Designing an antibody Fv against a PIN domain nuclease

The target is a PIN domain nuclease from Candidatus Roizmanbacteria, possibly one domain of a larger protein. Its site spans helices and loops, mixing hydrophobic patches with charged side chains and exposed backbone. Every structure and binding effect described here comes from computation, with nothing measured.

Target sequence: MINILLDTSAFIWTISNPDRLSKKAKEVYLDEDNACFLSVVSTWEMIVKFNFGKLPLPEQPEKIITSQVAQHSIQIISLEMNDILQLSKLHNIKSHKDPFDRMLACQSLARKMPILTPDPWIKAYEVKTIW

Starting Fv: VH: QVQLQQSGPGLVKPSGTLSLTCAVSGAYLRYLDIYSWVRQSPGRGLEWIGGILGLGKAEYSPSLKSRVTMSVDQPKNQFSLHLTSVTAADTAVYYCARDTLFHQYWGQGTLVTVSS VL: DIQLTQSPSSLSVSVGDRVTITCRASQAISNLLAWYQQKPGKAPKLLLYAASILESGVPSRFSGSGSGTDFTLTISSLQPEDFATYYCQHSGRVRFFGGGTKVEIK

Structure prediction before any mutation:
Amino acid sequence: MINILLDTSAFIWTISNPDRLSKKAKEVYLDEDNACFLSVVSTWEMIVKFNFGKLPLPEQPEKIITSQVAQHSIQIISLEMNDILQLSKLHNIKSHKDPFDRMLACQSLARKMPILTPDPWIKAYEVKTIW
Amino acid sequence: QVQLQQSGPGLVKPSGTLSLTCAVSGAYLRYLDIYSWVRQSPGRGLEWIGGILGLGKAEYSPSLKSRVTMSVDQPKNQFSLHLTSVTAADTAVYYCARDTLFHQYWGQGTLVTVSS
Amino acid sequence: DIQLTQSPSSLSVSVGDRVTITCRASQAISNLLAWYQQKPGKAPKLLLYAASILESGVPSRFSGSGSGTDFTLTISSLQPEDFATYYCQHSGRVRFFGGGTKVEIK
Repeated sequence: MINILLDTSAFIWTISNPDRLSKKAKEVYLDEDNACFLSVVSTWEMIVKFNFGKLPLPEQPEKIITSQVAQHSIQIISLEMNDILQLSKLHNIKSHKDPFDRMLACQSLARKMPILTPDPWIKAYEVKTIW
Repeated sequence: QVQLQQSGPGLVKPSGTLSLTCAVSGAYLRYLDIYSWVRQSPGRGLEWIGGILGLGKAEYSPSLKSRVTMSVDQPKNQFSLHLTSVTAADTAVYYCARDTLFHQYWGQGTLVTVSS
Repeated sequence: DIQLTQSPSSLSVSVGDRVTITCRASQAISNLLAWYQQKPGKAPKLLLYAASILESGVPSRFSGSGSGTDFTLTISSLQPEDFATYYCQHSGRVRFFGGGTKVEIK
């Protein structure tokens, strides 16, 4: 049993392009003994980018998030002070300054949760990743 | 400093395939940023060709959808445009763009001429 | 398909003038409209997105307004570097540019 934090792109792939998930990522995501979590950081990123015309989605992001959370038993995790304080300790990676990805990395470290992601730049923060 | 460098042939024969690549330096291809192609025929306005998210989801102009593909090569930090069955009407300056929440970046443009 | 109609198609103006350009969409697009500037031989430059939000590095003399179908770009006091062609663009899933407005020196 694993508590898994979904990367924002991994969450979108589960909705729109499940075949983009690796074999390992699919097995982990579909395993009913595992708990999948979506951070409010990811929901914030989706909504902000959609509202500014910088992330095209097939539906309104609030509808997507609500239906997928209910349909797939995805748990939402809030952003807590301990997650944020991890950011003061997070080392800088040249060319990787995305505040959403950095905050997800902090949540992974603070909560000791692997991230479901193929992103090598998230892996460079020395977080545990599954793909 | 983020830069977009375009490459690809400037001359294509009719019925051939137009292929352009845009290389990003100074930043990596992020999954939730948009990578776009826009063209402009000589003396005319701008035409959006399509956009692809770094995660691979693409949307295309309805008028070009049957002939266009776009792709992302994350390891090479590049994205590409392919337009098939070209005619003289596809002669244009082609621009690539990277659109993020914080800033939009453009390539310098490539004149592609379709000539028999 | 969404059509964007810009007015006027061209303007002849002087430095210091207040410039207003309109963009009308064939159907409601909420606030998903961008404005671009383009000078000859150069790539387009994003000025505003989401109807009214200034892109970083764009001077505050540029402003945008509107929602739904009617949108306006305003240059409060035209500068010499502002002579260019201006385009609106719907920033939806499928994107469309307006026909452009050429702003020329009088």

Numbering runs sequentially along each chain, without an antibody numbering scheme. Binder residues carry a heavy-chain or light-chain label, and all others belong to the target. Each step modifies the parent, meaning the best design so far.

1. The light-chain arginine 95 to tyrosine variant loses predicted affinity. Either side chain at this CDR-L3 position hydrogen bonds to the Gly53 backbone. Light-chain Arg93 loses Pro56, but heavy-chain Leu32 gains Ile12 and a backbone hydrogen bond with Lys49, so the contacts offer no clear explanation.

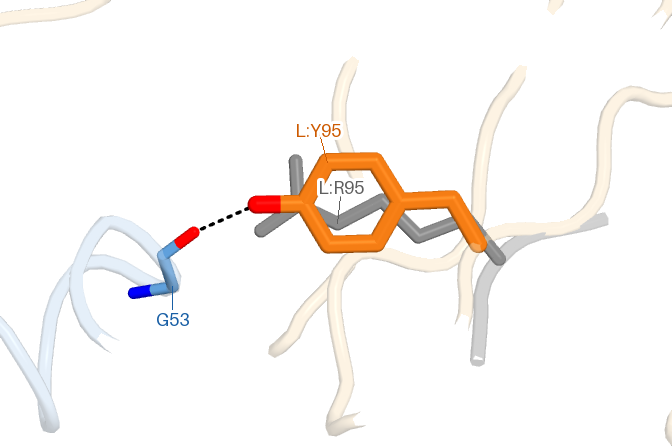
Light-chain arginine 95 to tyrosine beside Gly53, with the old side chain gray, the new one orange and the target blue. Only one of the repeated predictions is pictured each time, with dashes for its possible hydrogen bonds; the description keeps to bonds found in a majority of the models.

2. Introducing heavy-chain leucine 55 to serine lowers the computed affinity. In CDR-H2, the leucine covers Ser9, Ile12 and Trp13 and makes backbone hydrogen bonds with Trp13 and Arg20. Serine retains only the Trp13 packing and the Arg20 bond. In this parent, the lost hydrophobic cover probably matters.

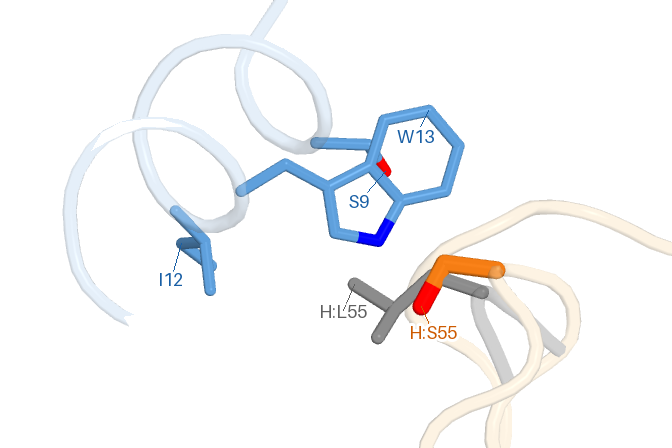
Heavy-chain leucine 55 to serine, with Ser9, Ile12 and Trp13.

3. Following heavy-chain arginine 30 to glycine, tyrosine 31 to leucine, leucine 55 to threonine and glutamate 59 to tyrosine, the Fv is predicted to bind far more weakly. It cannot be placed reliably, so its contacts are unknown. Glycine cannot reproduce the arginine's salt bridges to Asp98 and Asp101, a plausible cost, but no change is isolated.

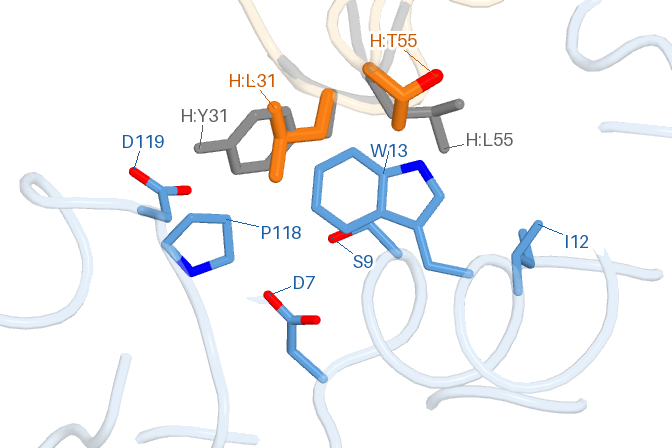
Heavy-chain tyrosine 31 to leucine and leucine 55 to threonine, with Ser9, Ile12, Trp13, Pro118 and Asp119.

4. The heavy-chain threonine 100 to aspartate variant is predicted to bind less avidly than the parent. The backbone hydrogen bond from this CDR-H3 position to Lys54 survives, and heavy-chain Leu101 adds another. Aspartate forms no salt bridge with the lysine, and the contacts leave the decline unexplained.

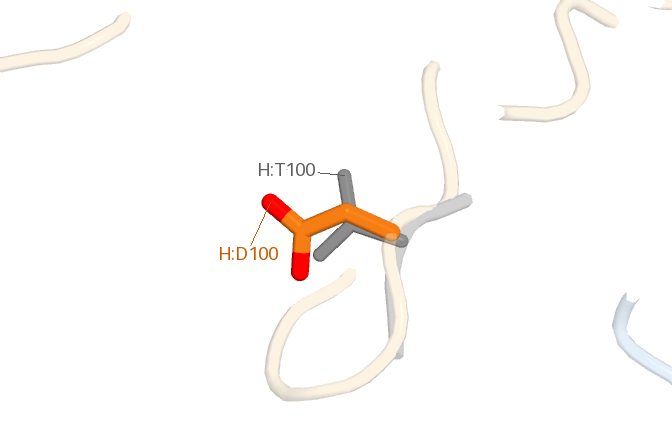
Heavy-chain threonine 100 to aspartate, with no target residue near enough to draw.

5. With light-chain arginine 93 to asparagine, predicted binding comes out stronger than for the parent. This CDR-L3 residue still rests against Pro56 and now hydrogen bonds to the Leu57 backbone. A short amide suits exposed peptide groups, which may explain the gain. The variant becomes the parent.

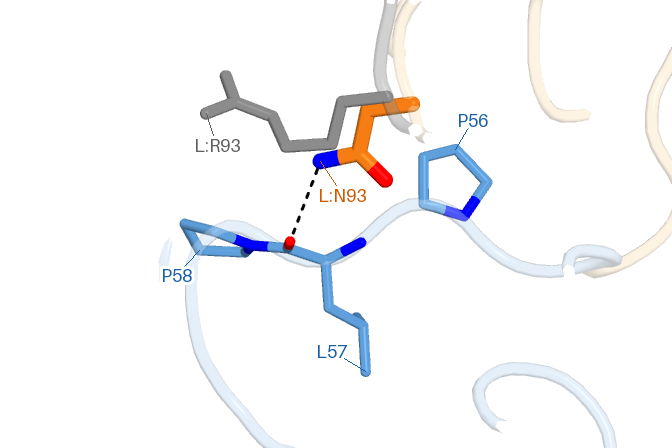
Light-chain arginine 93 to asparagine, with Pro56, Leu57 and Pro58.

6. The variant combining heavy-chain tyrosine 31 to phenylalanine and leucine 55 to serine with light-chain arginine 95 to tyrosine loses a great deal of predicted affinity. The phenylalanine lacks the old Trp13 contact, and the serine gives up Ser9 and Ile12. Heavy-chain Leu53 and light-chain Asn93 both leave Pro56. New contacts elsewhere with Arg20, Gly53 and Leu55 apparently fail to compensate.

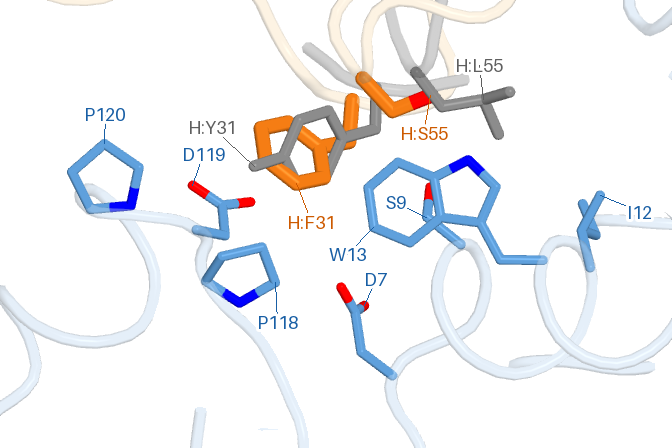
Heavy-chain tyrosine 31 to phenylalanine and leucine 55 to serine, with Ser9, Ile12, Trp13, Pro118 and Asp119.

7. Introducing heavy-chain tyrosine 31 to phenylalanine, isoleucine 34 to methionine and lysine 57 to serine raises the modelled affinity. In CDR-H1, the phenylalanine keeps the tyrosine's contacts with Ser9, Trp13, Pro118 and Asp119, suggesting the hydroxyl is dispensable. The methionine holds Pro56 but releases Lys54, while heavy-chain position 57 has no lasting contact before or after. Heavy-chain Leu32 gains Ser9, Ile12 and Leu55, so fuller packing may be the group's benefit. All three changes carry forward.

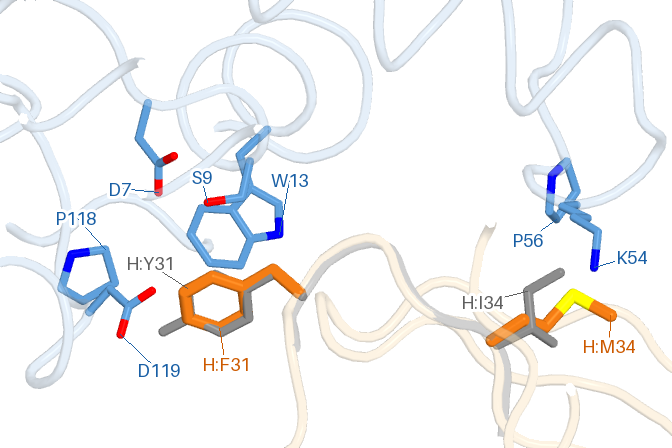
Heavy-chain tyrosine 31 to phenylalanine and isoleucine 34 to methionine, with Ser9, Trp13, Lys54, Pro56 and Pro118.

8. Following light-chain arginine 95 to tyrosine in this new parent, the Fv is expected to bind much more weakly. The ring keeps the Gly53 hydrogen bond and settles against Gly53 and Pro56. However, heavy-chain Leu32 loses Ser9, heavy-chain Leu53 loses Pro56 and light-chain Tyr49 loses Lys54. With other contacts forming at Lys54 and Leu57, the size of the drop is hard to explain.

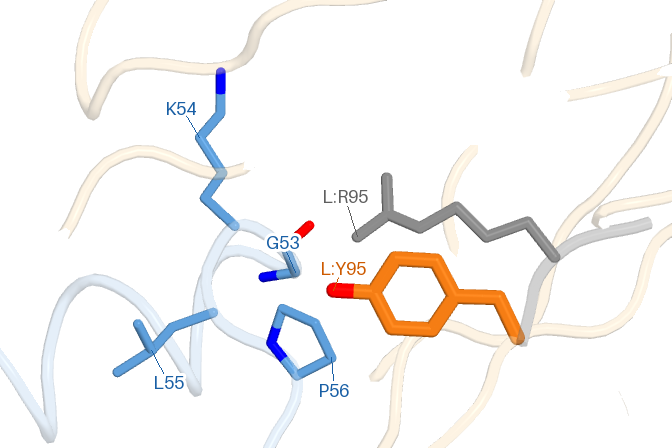
Light-chain arginine 95 to tyrosine, with Gly53, Lys54, Leu55 and Pro56.

9. The heavy-chain glutamate 59 to lysine variant is expected to bind less tightly than the parent. The CDR-H2 glutamate only grazes Pro56, and the lysine finds no stable partner. So small a difference in contact says little about the cause.

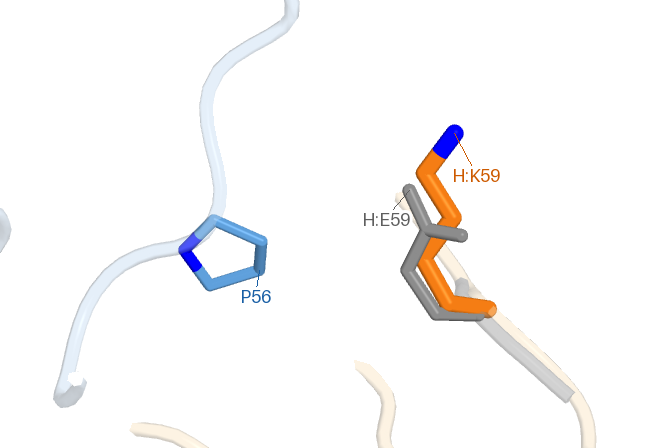
Heavy-chain glutamate 59 to lysine near Pro56.

10. With heavy-chain phenylalanine 31 to aspartate, aspartate 33 to threonine, leucine 55 to arginine and leucine 101 to tyrosine, computed binding comes out far weaker. No trustworthy complex emerges. The changes put charges at two hydrophobic contacts, remove a salt bridge to Lys49 and enlarge the leucine nestled among Val48, Lys49, Phe52 and Phe100. Any of these could hurt.

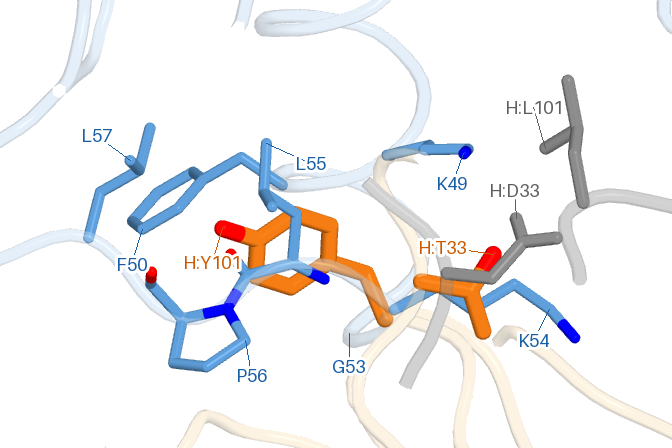
Heavy-chain leucine 101 to tyrosine and aspartate 33 to threonine, overlaid on the parent's pose, with Lys49, Phe50, Lys54 and Leu55.

11. The variant with light-chain serine 30 to asparagine, glutamate 55 to glutamine and arginine 95 to tyrosine loses predicted affinity. The first two positions make no persistent target contact either way. The tyrosine keeps its Gly53 bond and leans against that residue, while heavy-chain Leu53 again loses Pro56 and light-chain Tyr49 loses Lys54. The resemblance to step 8 suggests the tyrosine contributes.

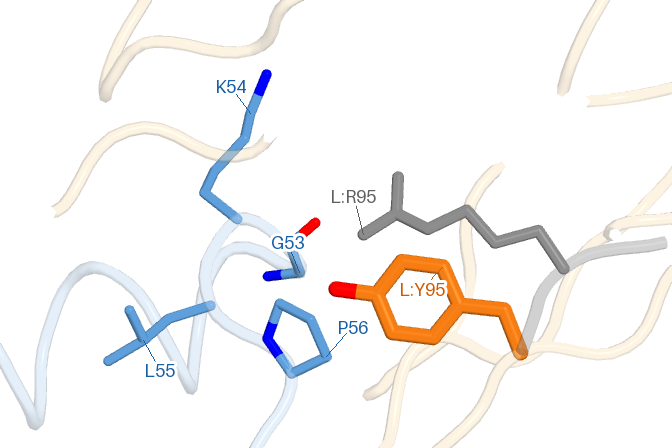
Light-chain arginine 95 to tyrosine, with Gly53, Lys54, Leu55 and Pro56.

12. Introducing heavy-chain leucine 32 to methionine, leucine 55 to serine and glutamate 59 to lysine, plus light-chain arginine 95 to tyrosine, raises the predicted affinity. The methionine preserves the leucine's contacts with Thr8, Ser9, Ile12, Glu45, Lys49 and Leu55, while the serine again surrenders Ser9 and Ile12. The lysine now lies against Pro56, as does the tyrosine, which hydrogen bonds to the backbones of both Gly53 and Leu55. Light-chain Leu32 also reaches Phe50.

The serine, lysine and tyrosine each lowered predicted binding when tried alone, so their effect seems to depend on their surroundings. Flexible methionine might accommodate a better fit, but it is never tested alone. All four changes enter the parent.

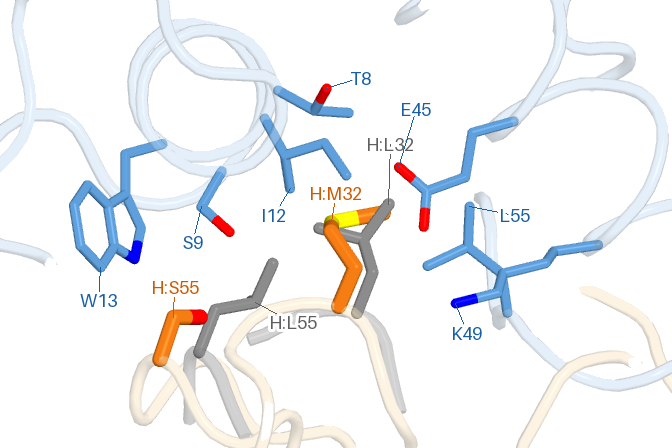
Heavy-chain leucine 32 to methionine and leucine 55 to serine, with Thr8, Ser9, Ile12, Trp13, Glu45 and Lys49.

13. Following heavy-chain methionine 32 to leucine and serine 55 to methionine, with light-chain asparagine 93 to methionine, modelled binding is far weaker. Heavy-chain Leu32 loses Ile12, though heavy-chain Met55 picks up Ser9 and Ile12. Light-chain Met93 touches Leu57, Pro58 and Glu59, but it and light-chain Gly92 no longer pair with the Leu57 backbone, and light-chain Tyr95 leaves Pro56. Loosening of CDR-L3 is a plausible cause, though the changes cannot be separated.

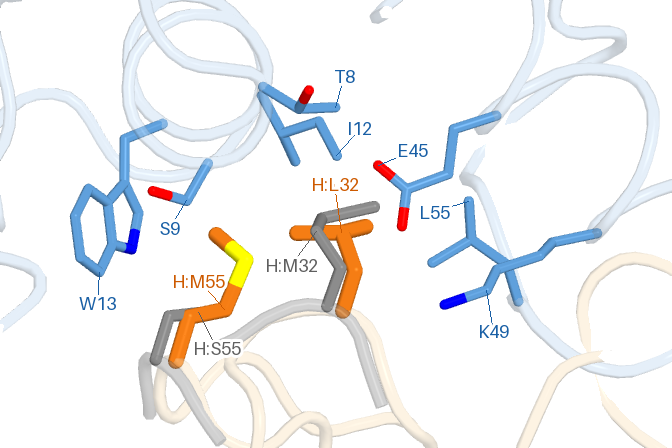
Heavy-chain methionine 32 to leucine and serine 55 to methionine, with Thr8, Ser9, Ile12, Trp13, Glu45 and Lys49.

14. The variant with heavy-chain arginine 30 to tyrosine, leucine 53 to isoleucine, aspartate 99 to asparagine and histidine 103 to tyrosine is predicted to bind far less avidly. Its placement is too uncertain to read contacts from. In the parent, the arginine forms salt bridges with Glu45, Asp98 and Asp101, and the aspartate with Lys54. Neutralizing both may outweigh anything happening at the leucine's Leu55 contact or the histidine's faint touch on Lys54.

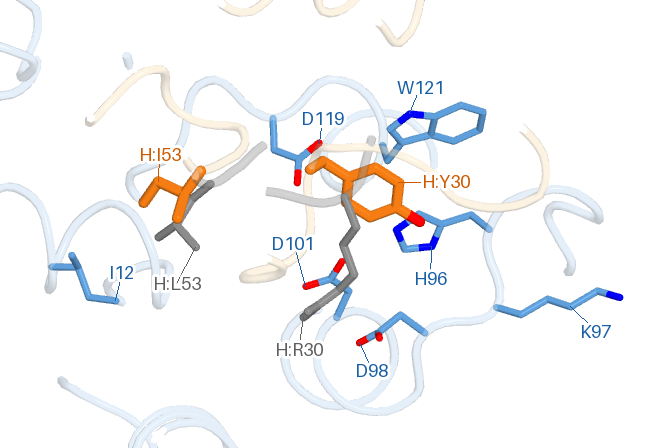
Heavy-chain arginine 30 to tyrosine and leucine 53 to isoleucine, overlaid on the parent's pose, with Ile12, His96, Asp98, Asp101 and Trp121.

The best design comes from step 12 and includes the changes from steps 5 and 7. Its interface is confidently modelled, and its predicted binding is far stronger than the starting Fv's.

Final Fv: VH: QVQLQQSGPGLVKPSGTLSLTCAVSGAYLRFMDMYSWVRQSPGRGLEWIGGILGSGSAKYSPSLKSRVTMSVDQPKNQFSLHLTSVTAADTAVYYCARDTLFHQYWGQGTLVTVSS VL: DIQLTQSPSSLSVSVGDRVTITCRASQAISNLLAWYQQKPGKAPKLLLYAASILESGVPSRFSGSGSGTDFTLTISSLQPEDFATYYCQHSGNVYFFGGGTKVEIK

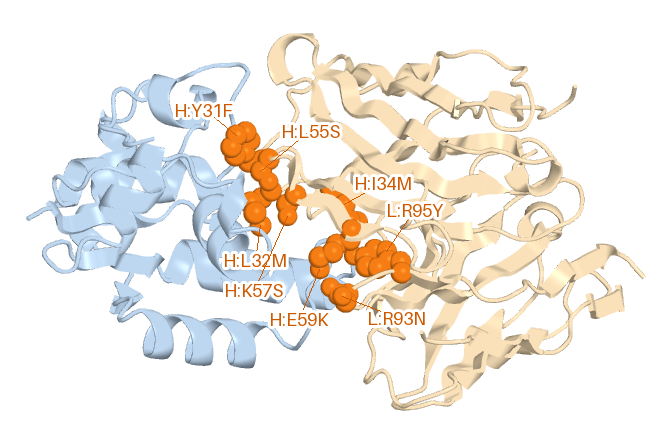
The final complex, with the target pale blue, the binder pale orange and side chains that differ from the start as orange spheres.

For this target, the predictions favor complementary charges: heavy-chain Arg30 facing Glu45, Asp98 and Asp101, heavy-chain Asp33 facing Lys49, and heavy-chain Asp99 facing Lys54. They also favor an aromatic ring at heavy-chain 31 against Pro118, methionine or leucine at heavy-chain 32 near Thr8 and Ile12, and leucine at heavy-chain 101 between Val48, Phe52 and Phe100. Support for the charges and that last leucine comes only from modelled contacts and grouped changes.

Along the loop from Gly53 to Pro58, the models prefer backbone hydrogen bonding, with asparagine at light-chain 93 the one gain traced to a single change. They favor heavy-chain Ser55, heavy-chain Lys59 and light-chain Tyr95 only as a set with heavy-chain Met32. They argue against introducing those three singly, placing aspartate at heavy-chain 100, or stripping out salt bridges and hydrophobic contacts together.